# Side-chain requirements of a minibinder against a CENP-V/GFA domain-containing protein

The target is a bacterial CENP-V/GFA domain-containing protein.

Target sequence: MVRGRCLCGCVRFEAELPPRFVAHCHCVHCTRAHGAGVVTWAGFEAGRFRIVAGGERLSRYRTETEATRSFCGTCGTTLLFESPRWAGEVHVTVANLVDPLGQDPTGHAYADRAPDWCPILDELPRFGGESGMEPLDGEGARE

Starting minibinder sequence: GPSAREFLDWIKKFIEENKDKKSPDEIEKELEKVYQELKRNGLKEAADAFKFSMHYLVRLLRLAQ

Here is the predicted structure of the unmutated complex.
């Protein structure tokens, strides 16, 4: 079990370990929505996730791609991502967990969109292309 | 060690060969065993690439059902 919360603490959630994945995302929707060069996500089965406090303070934004980005309506902290493309999963921002996740990120999605001012400096596998999930041949092989 | 492309291709082939015989849950469990074996043998880079690709491809399989 891991706990998470927004900055002000009004919204709190719990998730049962293990997540299905942990990964870094560099896509423009993530970087723009979070004001960051990268967002690290942990994906959980929906049945393993629950809001335990402040659910009435959770605000949601539905994107044109029918994804839902959920954030604290009081402090603005971005917390969750849900999408029909990932039906049955809730993706949580790892940065807002207050317990050890016990699992490291396994790669970079949309690595070819990483902004120049926030370069990737680790040796994790890099993925990109149209889907954001295709191995980046040649560039990954250099290291 | 196999490249990330080689793992992606291997998992695609495994799914194609099994999707008419096994549920996505069964396929995922078998792929998870391969991932755990890579981890147990200390092959971190290989294990990370395998796990990343298997999650993506199993998700595509579930969406195609």
């Amino acid at each position: 079990m891991v706990r998470g919360r927004c900055l002000c603490g009004c919204v709190r959630f719990e998730a049962e370990l293990p997540p299905r994945f942990v990964a870094h995302c560099h896509c423009v929707h993530c970087t723009r929505a979070h004001g960051a060069g990268v967002v690290t996500w942990a994906g959980f089965e929906a049945g393993r996730f629950r809001i335990v406090a402040g659910g009435e303070r959770l605000s949601r934004y539905r994107t044109e791609t029918e994804a839902t980005r959920s954030f604290c309506g009081t402090c603005g902290t971005t917390l969750l991502f849900e999408s029909p493309r990932w039906a049955g999963e809730v993706h949580v921002t790892v940065a807002n967990l207050v317990d050890p996740l016990g699992q490291d990120p396994t790669g970079h999605a949309y690595a070819d969109r990483a902004p120049d001012w926030c370069p990737i400096l680790d040796e994790l596998p890099r993925f990109g292309g149209e889907s954001g999930m295709e191995p980046l041949d040649g560039e990954g092989a250099r290291e | 060690g196999p490249s990330a492309r080689e793992f992606l291709d291997w998992i695609k082939k495994f799914i194609e060969e099994n999707k008419d015989k096994k549920s996505p849950d069964e396929i995922e469990k078998e792929l998870e065993k391969v991932y755990q074996e890579l981890k147990r043998n200390g092959l971190k880079e290989a294990a990370d690439a395998f796990k990343f690709s298997m999650h993506y491809l199993v998700r595509l399989l579930r969406l195609a059902q």

All structures and effects on binding described here are computed rather than measured, and the predictions may be mistaken.

## The contact faces of helices 1 and 3

Round 1 makes the edit F52V in helix 3 of the binder, and the variant ranks worse than the starting design, which serves as the baseline until a variant outperforms it. In the baseline, F52 lies against target A23, the G107–A109 loop segment, F127 and M133. Valine probably cannot span this largely nonpolar patch, although the variant has no reliably modelled complex to confirm this.

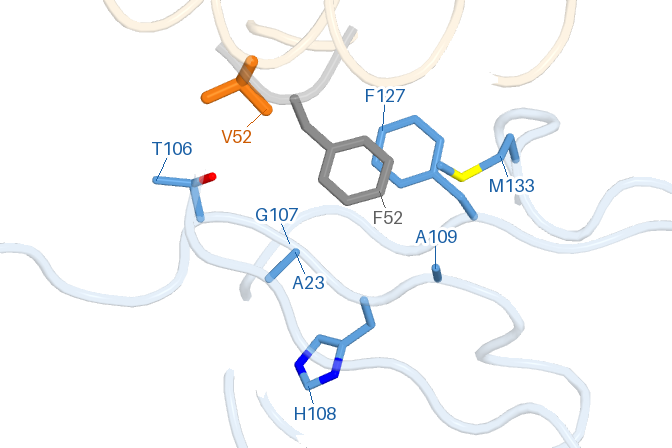
F52V near target A23, T106–A109, F127 and M133, with the old side chain in gray, the new one in orange and target residues in blue. Here and below, any dashes link polar atoms that lie close in one sampled model; some don't hold up in repeat predictions, and the text doesn't count them.

In round 2, R5D in helix 1 underperforms the baseline in silico. Binder R5 forms a salt bridge with target E134, rests against P135 and hydrogen-bonds to that proline's backbone. The variant's placement is uncertain, but a short, negative aspartate would be expected to lose the hydrogen bond and repel E134.

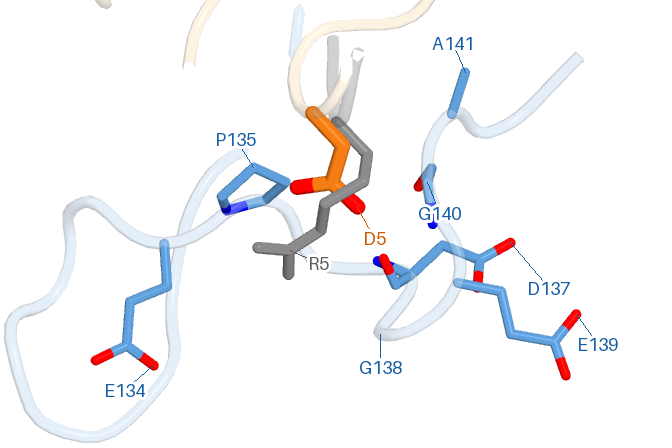
R5D beside target E134, P135 and D137.

Round 3 tests F52L, which also ranks worse. Leucine is larger than valine, yet it too gives no dependable binding mode. Hydrophobicity alone therefore seems insufficient for the target surface around A109 and F127, which may need a flat ring.

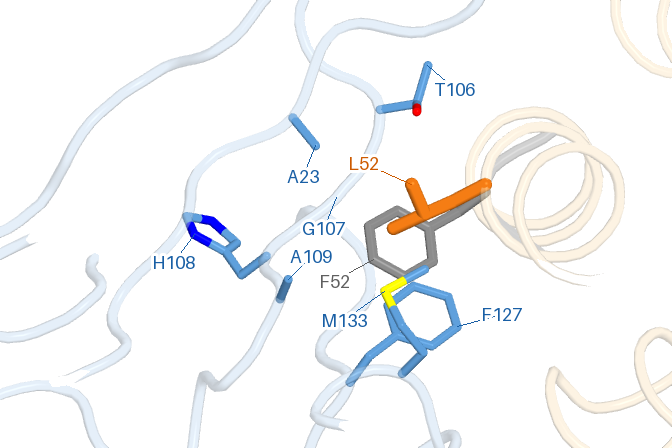
F52L with target A23, T106–A109, F127 and M133.

E16D, the helix 1 edit of round 4, ranks about level with the baseline and is not retained. Neither side chain engages the target consistently, so shortening this one while keeping its charge plausibly leaves the interface undisturbed.

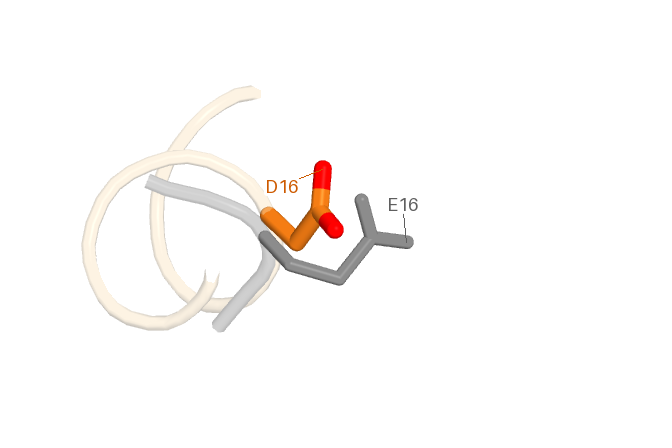
E16D, with no target residue near enough to be drawn.

Round 5 introduces Y56R in helix 3, and the design ranks worse. The binder's tyrosine hydrogen-bonds to target S131 and lies against M133, whereas the arginine variant cannot be placed with confidence. A flexible, charged side chain is probably a poorer partner for methionine than an aromatic ring.

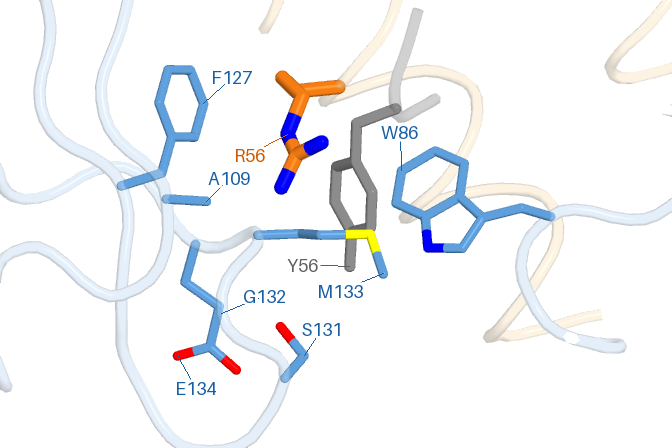
Y56R among target W86, F127, S131 and M133.

The helix 3 edit D48E underperforms in silico in round 6. Binder D48 sits against target T106 and P125. Glutamate keeps the charge and adds a methylene group, which suggests that extra length is unwelcome here, though its own contacts remain unresolved.

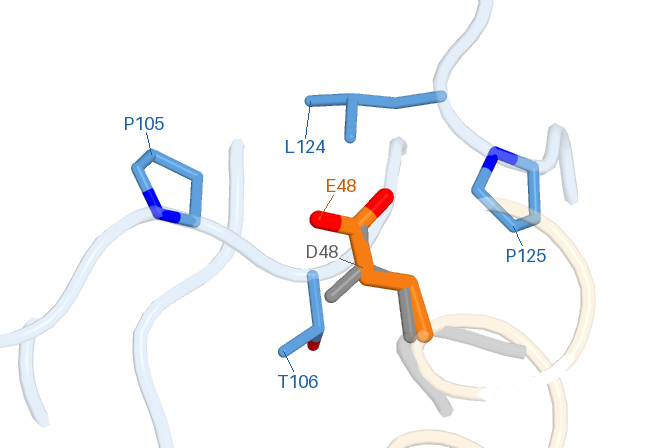
D48E beside target P105, T106, L124 and P125.

In round 7, F52G ranks worse, leaving the starting design as the baseline. Glycine removes the side chain that reaches target A23, F127 and M133, and no trustworthy complex emerges. Its low helix propensity may add to the cost of leaving that surface uncovered.

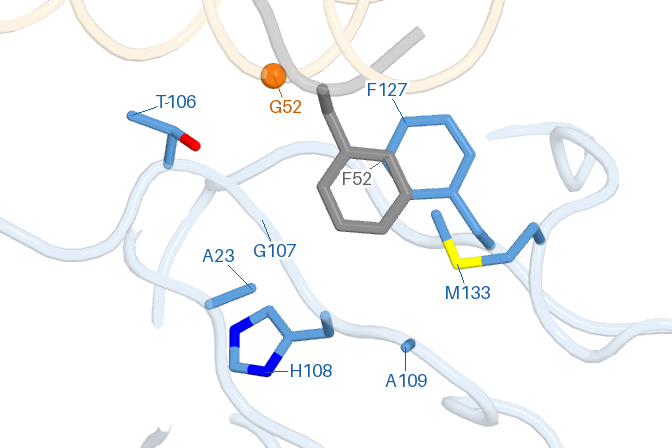
F52G with target A23, T106–A109, F127 and M133.

## The target's R85–A87 loop and the wider binding surface

Round 8 makes R59Q in helix 3, and the variant ranks far better. Binder R59 contacts target W86, hydrogen-bonds to the backbone of A87 and forms a salt bridge with E89, but it also brings a positive charge close to target R20. Glutamine keeps the W86 and A87 interactions and adds a hydrogen bond to the backbone of target R85. Relief of repulsion and a closer polar fit to this loop apparently outweigh the lost salt bridge. The R59Q design becomes the baseline.

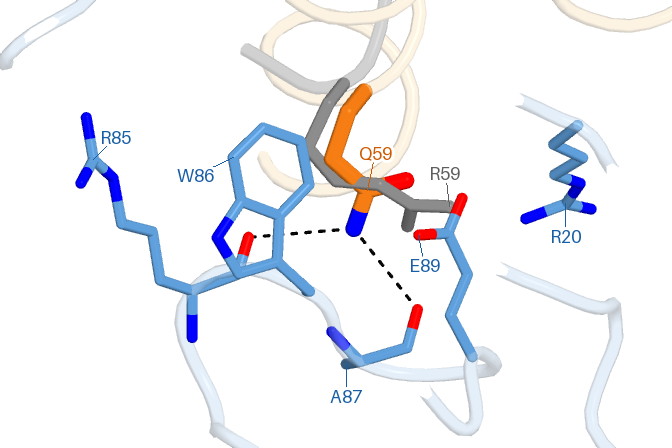
R59Q among target R20, R85, W86, A87 and E89.

Against this new baseline, F52K ranks far worse in round 9. The phenylalanine, which now also touches target T106, gives way to a lysine whose contacts cannot be reliably assigned. The likely costs are the missing ring and a charge introduced on a mostly nonpolar surface.

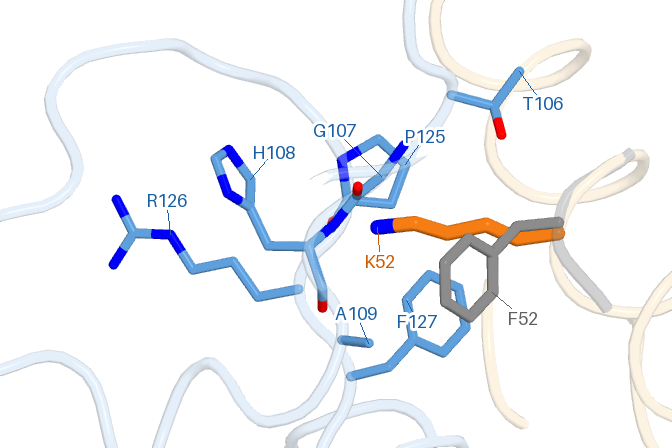
F52K overlaid on the earlier design's pose, with target T106–A109 and P125–F127.

Round 10 places S3E in the loop preceding helix 1, and it underperforms in silico by a wide margin. Binder S3 only grazes target R142, and the variant has no well-defined bound arrangement. Glutamate might be expected to suit a nearby arginine, so the contacts do not explain this result.

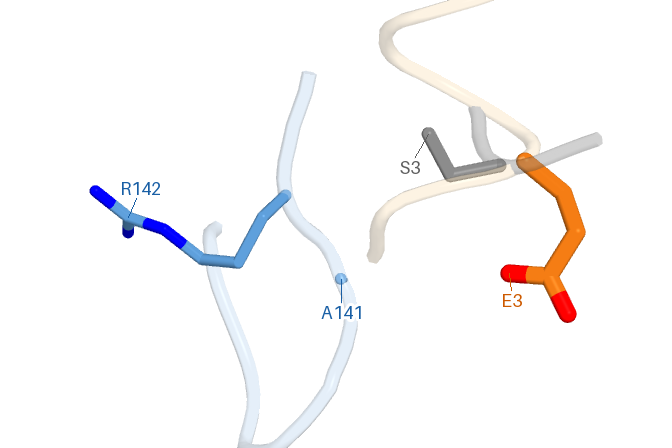
S3E overlaid on the earlier design's pose, near target A141 and R142.

With H55D in helix 3, the round 11 design ranks far worse. In the baseline, H55 nestles among target R20, F21, W86 and E89 and hydrogen-bonds to E89. Aspartate retains only the F21 contact, probably because it is too short to fill the site and shares the charge of E89. Binder Q59 also loses its hydrogen bond to target R85, and a new contact between binder A4 and target F127 does not compensate.

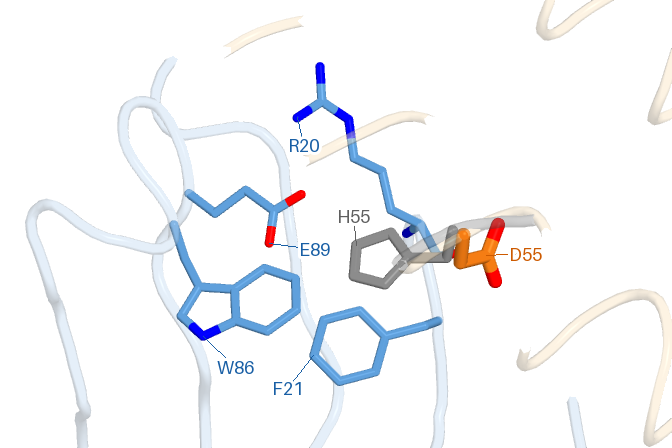
H55D with target R20, F21, W86 and E89.

Round 12 combines A49L, F52W and Q59W in helix 3 and ranks far worse. The binder shifts on the target. L49 loses the contact that alanine makes with target P125, and W52 leaves the phenylalanine's site for target Q103. W59 lacks glutamine's backbone hydrogen bonds and lies against target F21, A23, W86 and A109. Elsewhere, binder R5 switches its salt bridge from target E134 to D137, while binder A4 and D48 separate from target P135 and P125, respectively. The added bulk seems incompatible with the original fit, but no single edit can be blamed.

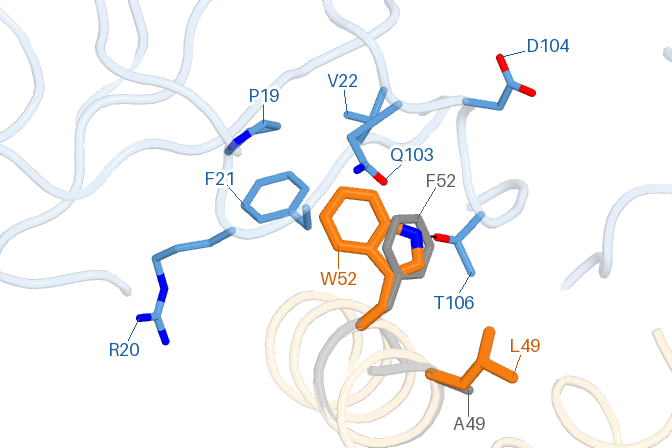
F52W and A49L, with the old binder overlaid on the new pose, near target P19–V22, Q103, D104 and T106.

## The target's E134–P135 segment and the helix 3 site

In round 13, L8Y in helix 1 outperforms the baseline in silico. Leucine touches only target P135, whereas tyrosine extends across both E134 and P135. Aromatic rings often stack favorably against proline, and the broader contact may account for the gain. L8Y joins R59Q in the baseline.

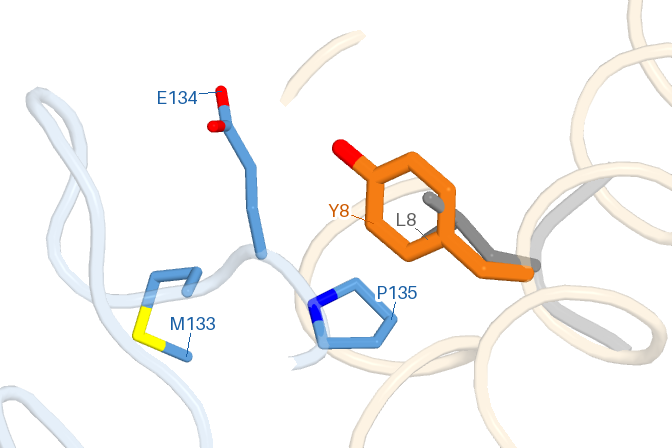
L8Y beside target M133, E134 and P135.

Round 14 repeats F52V on this baseline, where it ranks far worse. This time the complex can be interpreted: valine keeps target T106 and F127 but loses A23, G107, H108, A109 and M133. Binder K51 also loses touch with target T106. These losses support the inference that a small branched side chain cannot cover the site.

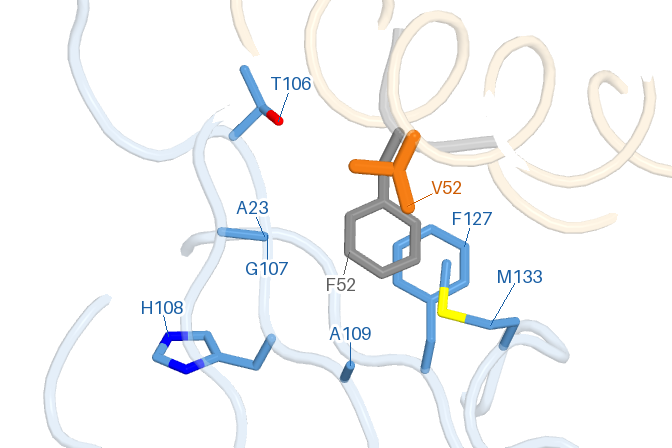
F52V with target A23, T106–A109, F127 and M133.

Q59F underperforms heavily in silico in round 15. Phenylalanine reaches target W86 and E89, but its side chain cannot reproduce glutamine's hydrogen bonds to the backbone of R85 and A87. Binder H55 also loses contact with target R20. Despite the neighboring tryptophan, this site appears to favor a neutral hydrogen-bonding group over an aromatic one.

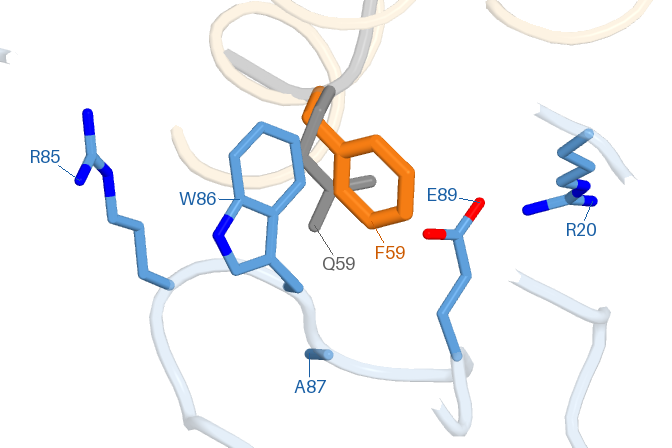
Q59F among target R20, R85, W86, A87 and E89.

Round 16 introduces K51E, F52Y and H55Y together in helix 3, and the design ranks far worse. In the baseline, K51 touches target T106, F52 covers the patch around target A109, and H55 hydrogen-bonds to target E89. The charge reversal, the added hydroxyl at position 52 or the larger ring at 55 could each disturb this arrangement. The edits are not tested separately and the complex is uncertain, so the cause remains open.

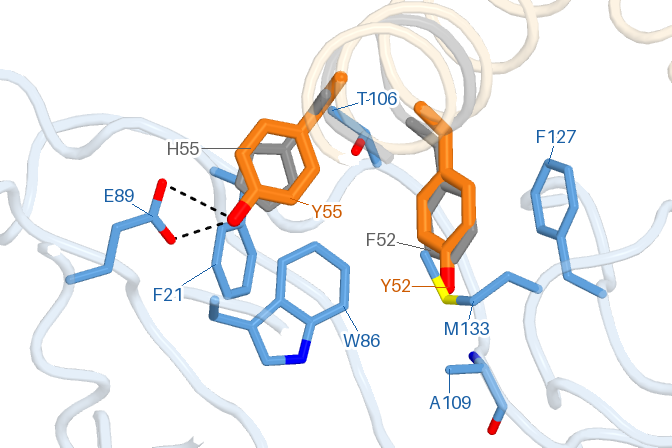
F52Y and H55Y with target F21, W86, E89, T106, A109, F127 and M133.

## The surfaces around target P125 and P135

In round 17, the combination of F7I in helix 1 with E45Y and D48N in helix 3 ranks better. Neither residue at position 7 makes a lasting contact with the target. Binder E45 only brushes target P125, whereas Y45 lies against it, and N48 preserves aspartate's contacts with target T106 and P125. A ring against the proline could help, as could removing charge at position 48 without the added length of D48E, but no edit can be credited alone. All three enter the baseline.

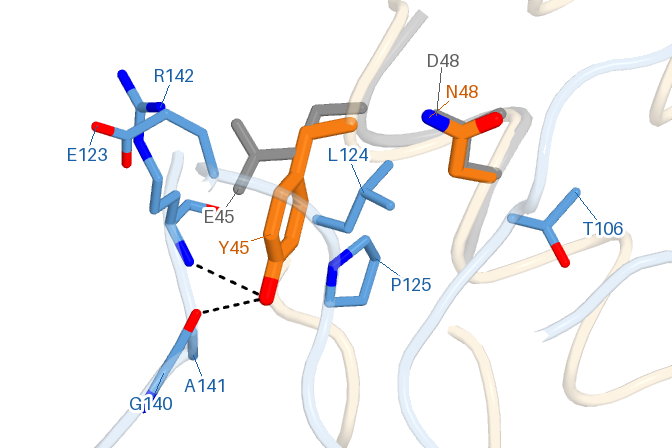
D48N and E45Y near target T106, E123–P125 and G140–R142.

Round 18 tests Y8F, which ranks about the same as the baseline, so tyrosine stays. In this baseline, Y8 hydrogen-bonds to target E134 as well as lying across E134 and P135. Phenylalanine loses the hydrogen bond but keeps both surface contacts, suggesting that the ring matters more than the hydroxyl.

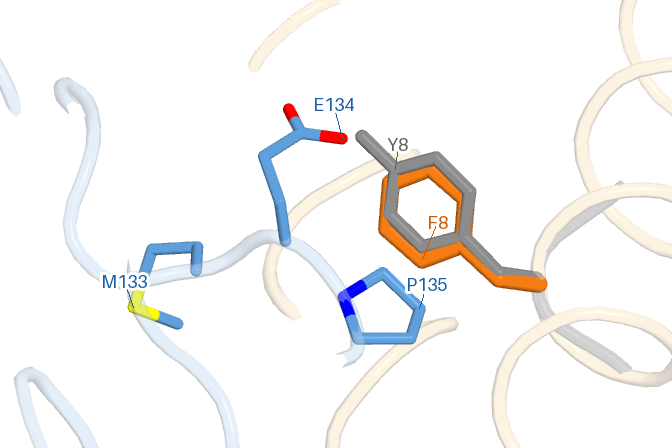
Y8F beside target M133, E134 and P135.

## The interface as a whole

The best design overall is that of round 17, which carries F7I, L8Y, E45Y, D48N and R59Q. It ranks far better than the starting design, and its interface is predicted with confidence.

Final sequence: GPSAREIYDWIKKFIEENKDKKSPDEIEKELEKVYQELKRNGLKYAANAFKFSMHYLVQLLRLAQ

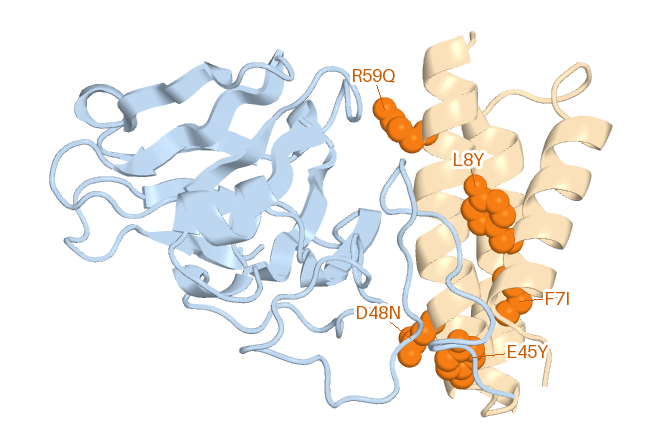
The final complex, with the target in pale blue, the binder in pale orange and the side chains that differ from the start as orange spheres.

The predictions favor a binder anchored by positions 52, 55 and 59 of helix 3. At 52, they prefer phenylalanine spread across target A23, T106–A109, F127 and M133. At 55, they favor histidine, which fits against target F21 and W86 and hydrogen-bonds to E89. At 59, they favor glutamine, whose neutral amide bonds to the backbone of target R85 and A87 without placing a positive charge near R20.

Around this center, the preferred residues are arginine at 5, paired with target E134, an aromatic ring at 8 over target P135, and tyrosine at 56, which lies against target W86 and M133 in the final model. Tyrosine at 45 and asparagine at 48 both meet target P125, though they are supported only as a group with F7I.

The predictions disfavor smaller or charged side chains at 52, aspartate at 5 or 55, glutamate at 3 or 48, arginine at 56, and arginine or phenylalanine at 59. They also argue against enlarging several of the contacting residues in helix 3 at once.